Engineer: The target is a DUF6630 domain-containing protein from Hymenobacter.

Target sequence: MTTPTLAADVTELLTLLTTGTLEPEELEAATEAVVLAVQDPDAYFEQYLNEEEHGWLRDCGASMTEVALTEAIQQELCRSDKADELYEQISEQFSDPLPAAPASCRYLHEYLRLLDDALQQRGPQPGGYELLEFGDSYSDELQVLLVFRKDTARLLELGQQFGIHVVRPLLS

Starting binder: GREEFIRAFEKAFEKFLRRLRKIMKKRGVTDPKEQERLFEEFYKGFLRRFLRRMDDRGISLFD

Folding the sequences together gives this model.
């Protein structure tokens, strides 16, 4: 993988993860940080992180690529160990909020199905949005984000290419 | 402790502001009065969730 190809793939990944909403300067800076994390994880750690606050990430064997991506897209991430809090966080992103979850909704997979059904109807792109699980919260919290459904297949490919966790949360 | 609580809040609040800015952009909210209203509304939710998380983790402002 050459440096120009790597930068292009990282730029695409960041663009798809953020549904094209990063400003050009933010996208350029994030691409630079992630490329560094891919090519030289120790240099990334020294430049962007520090041992006192982030040393535990190295102790856990965390991927610096995934860490860099997480920092770059933190505004996209919804996190909770409670399904109704995730539902709330997703609904906040729309001017016309999602329908309230029925009182019968008890389990995470029921909330995720409800979300998936509702998100398919939310423009502006064909197929609407899709909820994906991203990265590792290093806790019991599920960590998810909204992407355009048309982009999911490509995101899954890029996730495998970079060895990062990007999956559909409803596969089983 | 207090220091741990304050550091956690500062990090969480920075993320909250970035998230709110993205939401305002996505919703097309440009009027300062409406932006202030959304901040107040979303800040209440953010604070409730943050305080619950601190309590769950045993991180106190008052020790």

All structures and effects on binding here are computed estimates, untested by experiment.

The first step is K22R/K26H/R27M, in the binder's first helix. What happens?

Analyst: Predicted binding is reduced, and the variant has no reliable placement on the target. Originally, binder K22 forms a salt bridge with target E76, K26 grazes the surface, and R27 hydrogen-bonds to the backbone of target E92 and F94. Methionine's side chain cannot make those bonds, though any of the replacements could be responsible. The start remains the working design.

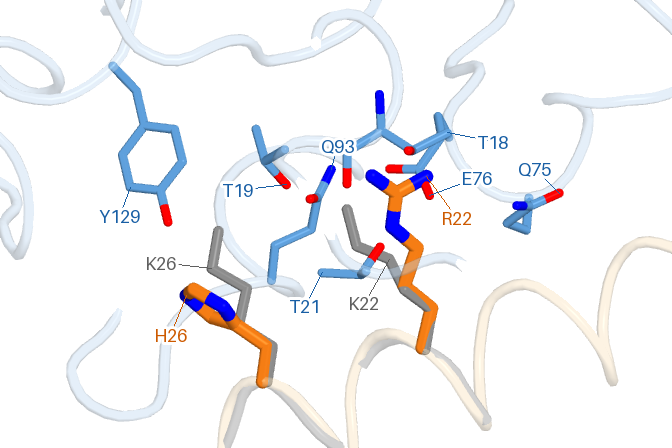
K22R/K26H overlaid on the earlier pose near target E76 and Q93, with old side chains gray, new ones orange and target residues blue. Dashes in these pictures mark polar contacts in a single prediction; a bond that most other predictions lack is treated as absent in the text.

Engineer: What about K22M alone?

Analyst: It is predicted to boost binding greatly, and is carried forward. Methionine gives up the salt bridge but still lies against target Q75 and E76, and also reaches Q93. Binder K26 now pairs with target E76 and hydrogen-bonds to Q93, while binder R19 pairs with target E92. A flexible nonpolar chain may fit this spot better, leaving the charge pairing to its neighbors.

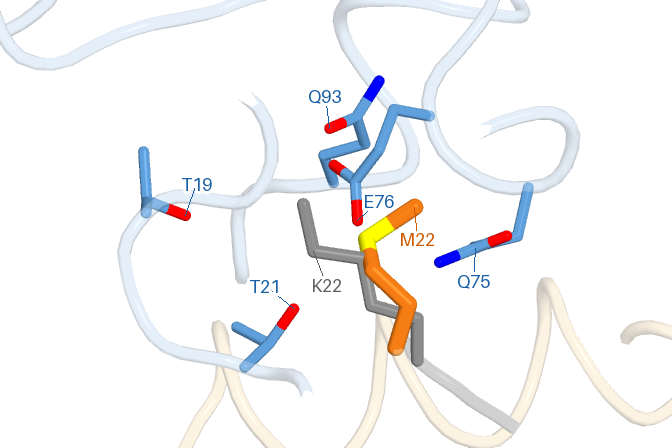
K22M beside target Q75, E76 and Q93.

Engineer: Next is R18K/F42L, one replacement in each helix.

Analyst: Predicted affinity rises, and both join the working design. Binder R18 hydrogen-bonds to target Q75 and the backbone of E71 and A72, whereas lysine simply rests against Q75. Leucine, like phenylalanine, contacts target E92. Elsewhere, binder R48 gains a salt bridge to target E88, and R49 settles against E85 and Q89. The second helix may sit better, but neither replacement can be credited separately.

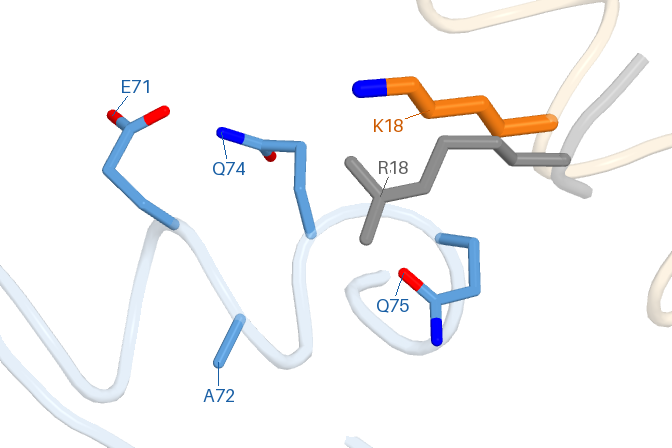
R18K with target E71, A72 and Q75.

Engineer: How does K18H/M22E/K25S fare?

Analyst: It scores far below the working design, with no dependable bound structure. Glutamate at binder position 22 would sit beside target E76, and serine cannot keep K25's salt bridge to target E23. Making the first helix less positive plausibly suits this acidic surface poorly.

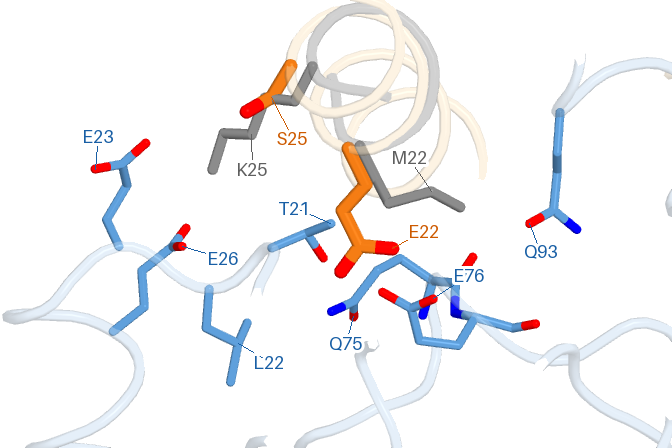
M22E/K25S superimposed on the earlier pose, with target E23, Q75 and E76.

Engineer: And R19K, in the same helix?

Analyst: Predicted binding is essentially unchanged, so R19 stays. Lysine keeps the hydrogen bonds to the backbone of target Q75 and L77, but loses the one to Q89 and the salt bridge with E92. The retained bonds may be the ones that matter more.

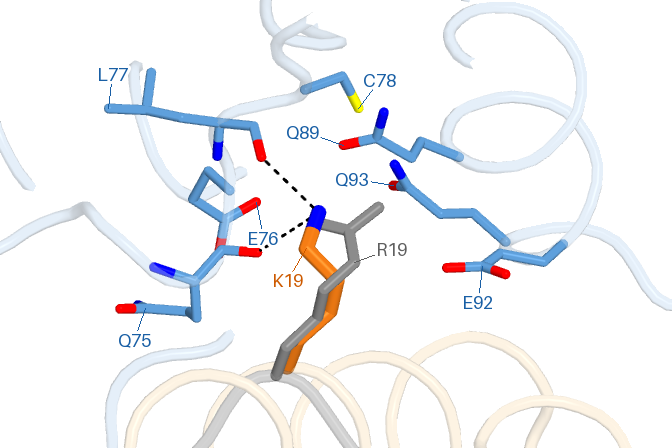
R19K among target Q75, L77, Q89 and E92.

Engineer: What does I23K/R49Y do?

Analyst: The modelled interaction gets much weaker, and the binder's position becomes uncertain. In the working design, I23 lies against target E92 and Q93, while R49, on the second helix, pairs with target E88. Putting a charge in a packed position could hurt, as could losing that salt bridge.

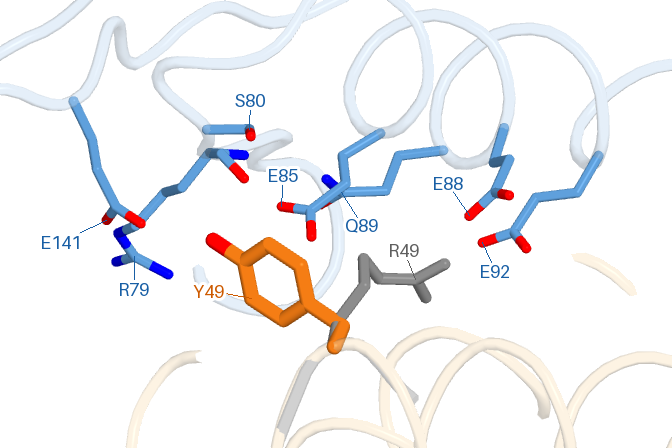
R49Y laid onto the earlier pose near target E85, E88 and Q89.

Engineer: Further along the second helix, what about R52T?

Analyst: Predicted affinity falls. Binder R52 forms a salt bridge with target E85, despite lying near the target's positive K82. Threonine makes no lasting contact, and binder R49 also loses its packing against target E85 and Q89. The long arginine's contacts apparently outweigh any repulsion.

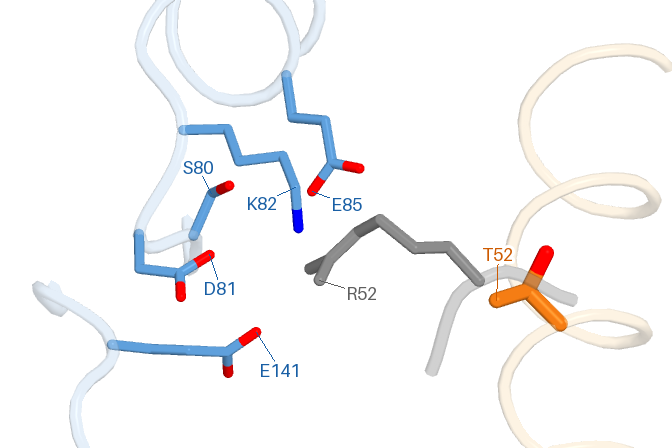
R52T with target K82 and E85.

Engineer: The next step is K15I/K26R/E34R.

Analyst: It scores about level with the working design and is not kept. Isoleucine touches target Q74 just as lysine does. Binder R26 keeps the hydrogen bond to target Q93 and trades the E76 salt bridge for a hydrogen bond to T19 and packing against Q93 and Y129, perhaps an even exchange. Binder position 34 has no consistent contact with either side chain.

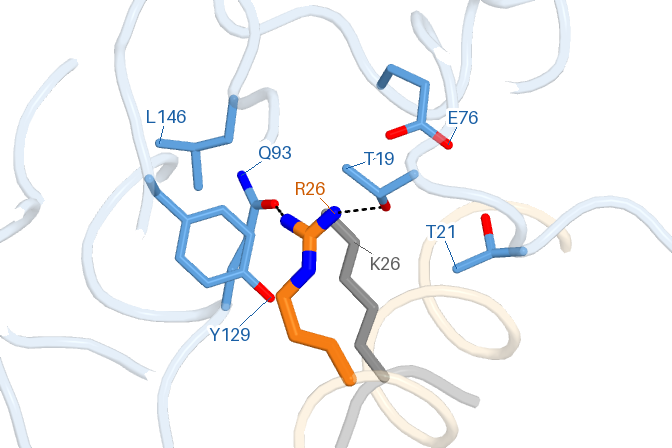
K26R near target T19, E76, Q93 and Y129.

Engineer: What about R7K/K15I/K25R, all in the first helix?

Analyst: Predicted binding is improved, and this becomes the working design. Binder R25 keeps lysine's salt bridge to target E23, adds one to E26, and hydrogen-bonds to the backbone of T21. Arginine's broad charged group can serve several partners at once. Since binder position 7 stays off the interface and I15 merely preserves the contact with target Q74, K25R is the likeliest contributor, although no variant isolates it.

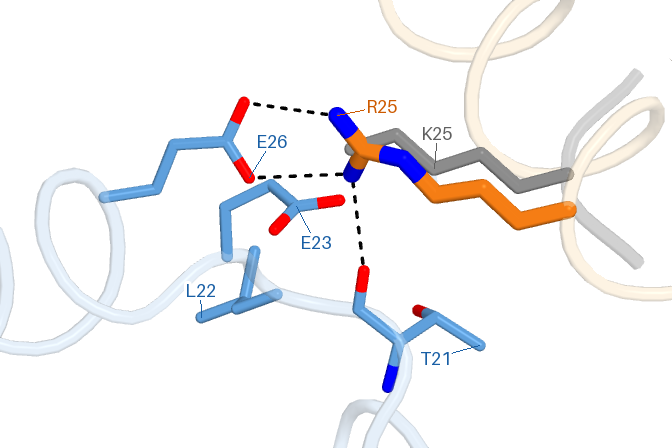
K25R beside target T21, E23 and E26.

Engineer: How about R19I/R25E?

Analyst: Predicted affinity falls sharply, and no trustworthy arrangement emerges. Isoleucine cannot donate binder R19's hydrogen bonds to the target backbone, and glutamate at 25 would face the like charges of target E23 and E26. Both could contribute.

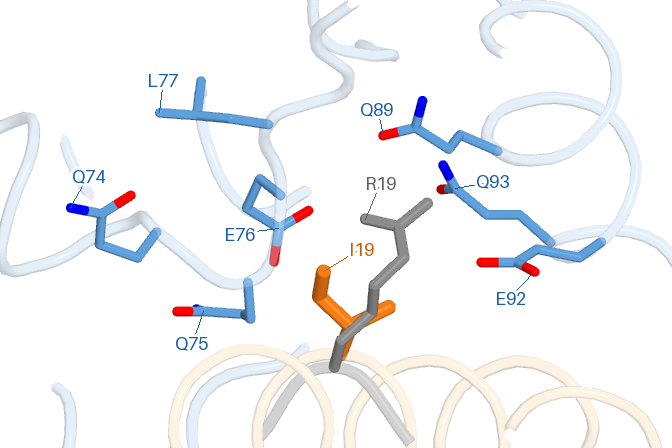
R19I overlaid on the earlier pose, with target Q75, L77, Q89 and E92.

Engineer: And K26R/R48N/R49L?

Analyst: That combination is predicted to diminish binding. Binder R26 adds contacts with target T19, E76, Y129 and L146, and binder R53 gains bonds to target R79 and E85. However, N48 and L49 both give up salt bridges to target E88, though leucine still lies against E85 and Q89. Leaving E88 without those partners may cost more than the new contacts return.

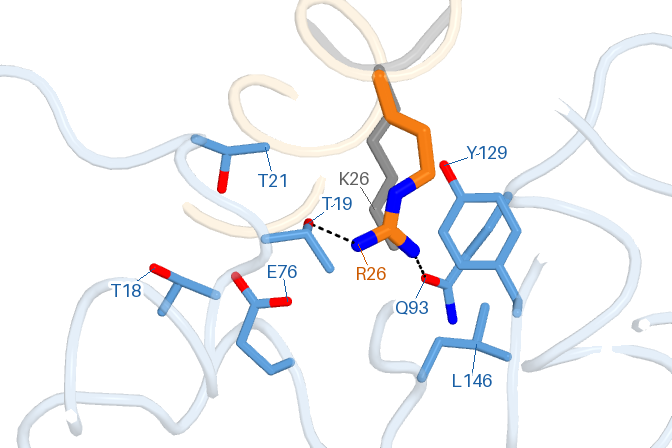
K26R with target T19, E76, Y129 and L146.

Engineer: What comes of M22H/K26T?

Analyst: The modelled interaction gets weaker. Histidine hydrogen-bonds to target E76 and touches T21 and Q75, while the short threonine contacts T21 but loses lysine's bond to Q93. Binder R19 and I23 also lose packing against target Q75 and Q93, respectively, which suggests a looser fit along the first helix.

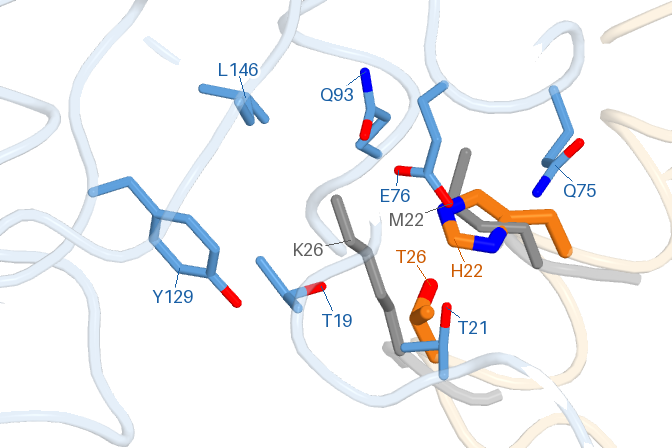
M22H/K26T near target T21, Q75, E76 and Q93.

Engineer: Next is R19L/R25Y.

Analyst: Predicted binding is greatly reduced, and the binder cannot be placed with confidence. Leucine offers nothing to replace R19's hydrogen bonds, and neutral tyrosine cannot form R25's salt bridges with target E23 and E26. Losing both arginines thus seems costly even without a charge reversal.

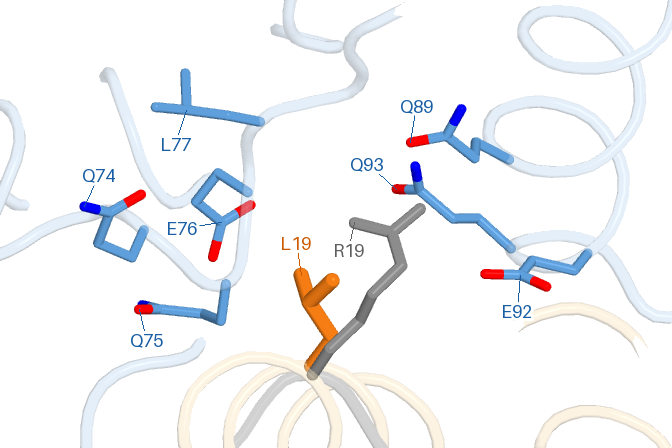
R19L superimposed on the earlier pose near target Q75, L77 and E92.

Engineer: What about I23M by itself?

Analyst: It scores below the working design. Methionine contacts the same target residues, E92 and Q93. Binder R27 loses touch with target S95, while binder K26 gains a salt bridge to target E76. These shifts do not clearly explain the result; isoleucine's branched shape may simply fit better.

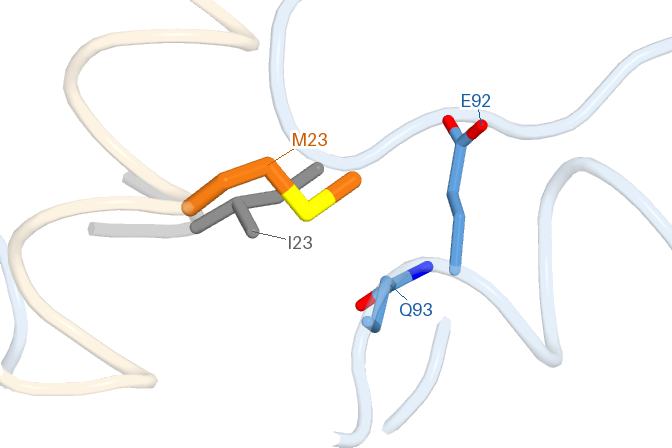
I23M beside target E92 and Q93.

Engineer: How does R27S/R49N compare?

Analyst: It is predicted to diminish binding severely, leaving the bound arrangement unresolved. Binder R27 hydrogen-bonds to the backbone of target E92 and lies along Q93, F94 and S95, while R49 pairs with target E88. Serine and asparagine are uncharged and probably too short to fill those roles.

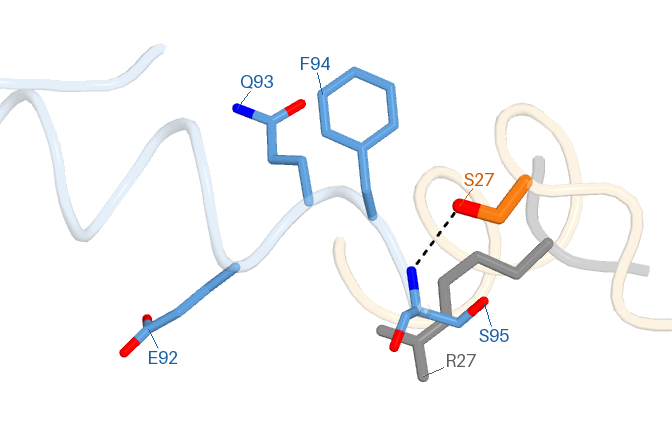
R27S laid onto the earlier pose, with target E92, Q93, F94 and S95.

Engineer: And M22G/R49K?

Analyst: Predicted affinity falls steeply. Glycine loses methionine's packing against target Q75 and E76, and may also destabilize the helix. Lysine at binder position 49 keeps the charge, yet loses the salt bridge to target E88 and only brushes Q89. Binder R25 also lets go of target E26. The two replacements' shares cannot be separated.

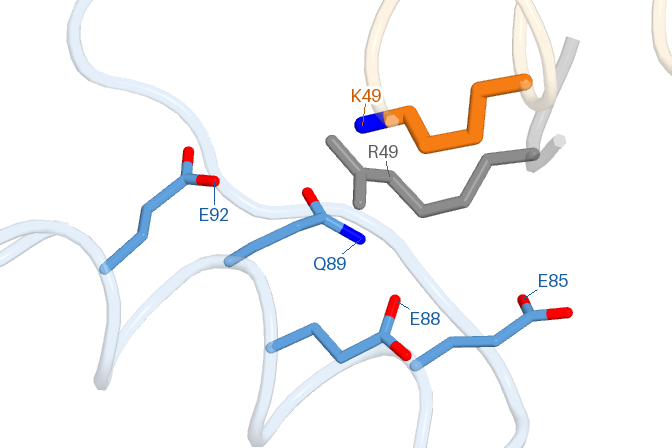
R49K near target E85, E88 and Q89.

Engineer: Which design comes out best overall?

Analyst: The one carrying R7K/K15I/R18K/K22M/K25R/F42L. It scores far above the start in predicted binding, with a confidently modelled interface.

Final binder: GREEFIKAFEKAFEIFLKRLRMIMRKRGVTDPKEQERLFEELYKGFLRRFLRRMDDRGISLFD

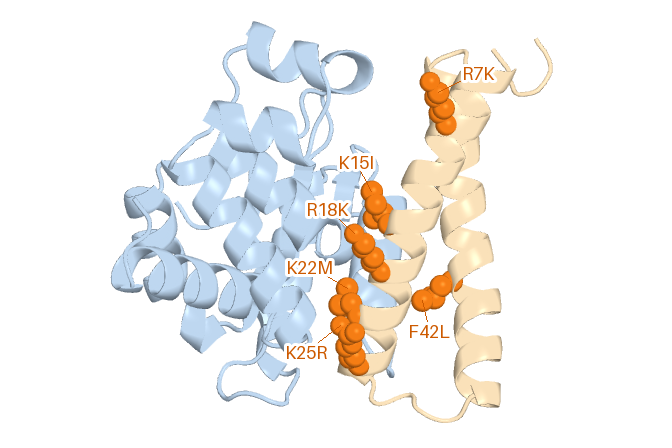
The whole final complex, with the target pale blue, the binder pale orange and side chains that differ from the start as orange spheres.

Engineer: So what does this target want from a binder?

Analyst: The predictions favor long, positive side chains around a small nonpolar patch. That patch is on the binder's first helix: methionine at 22 against target Q75 and E76, and isoleucine at 23 against E92 and Q93, each supported by a single replacement. Binder position 19 takes arginine or lysine to bond to the target backbone. On the second helix, arginine is favored over threonine at 52, facing target E85.

Combined replacements suggest, less directly, arginine at binder position 25 for target E23 and E26, at 27 for the stretch from E92 to S95, and at 48 and 49 for E88. They also point to lysine or arginine at binder position 26 for target Q93.

The predictions disfavor lysine at 22 and methionine at 23. They also go against combinations that put glutamate at 22 or 25, remove the side chain at 22, or exchange the arginines at 19, 25, 27 or 49 for neutral residues.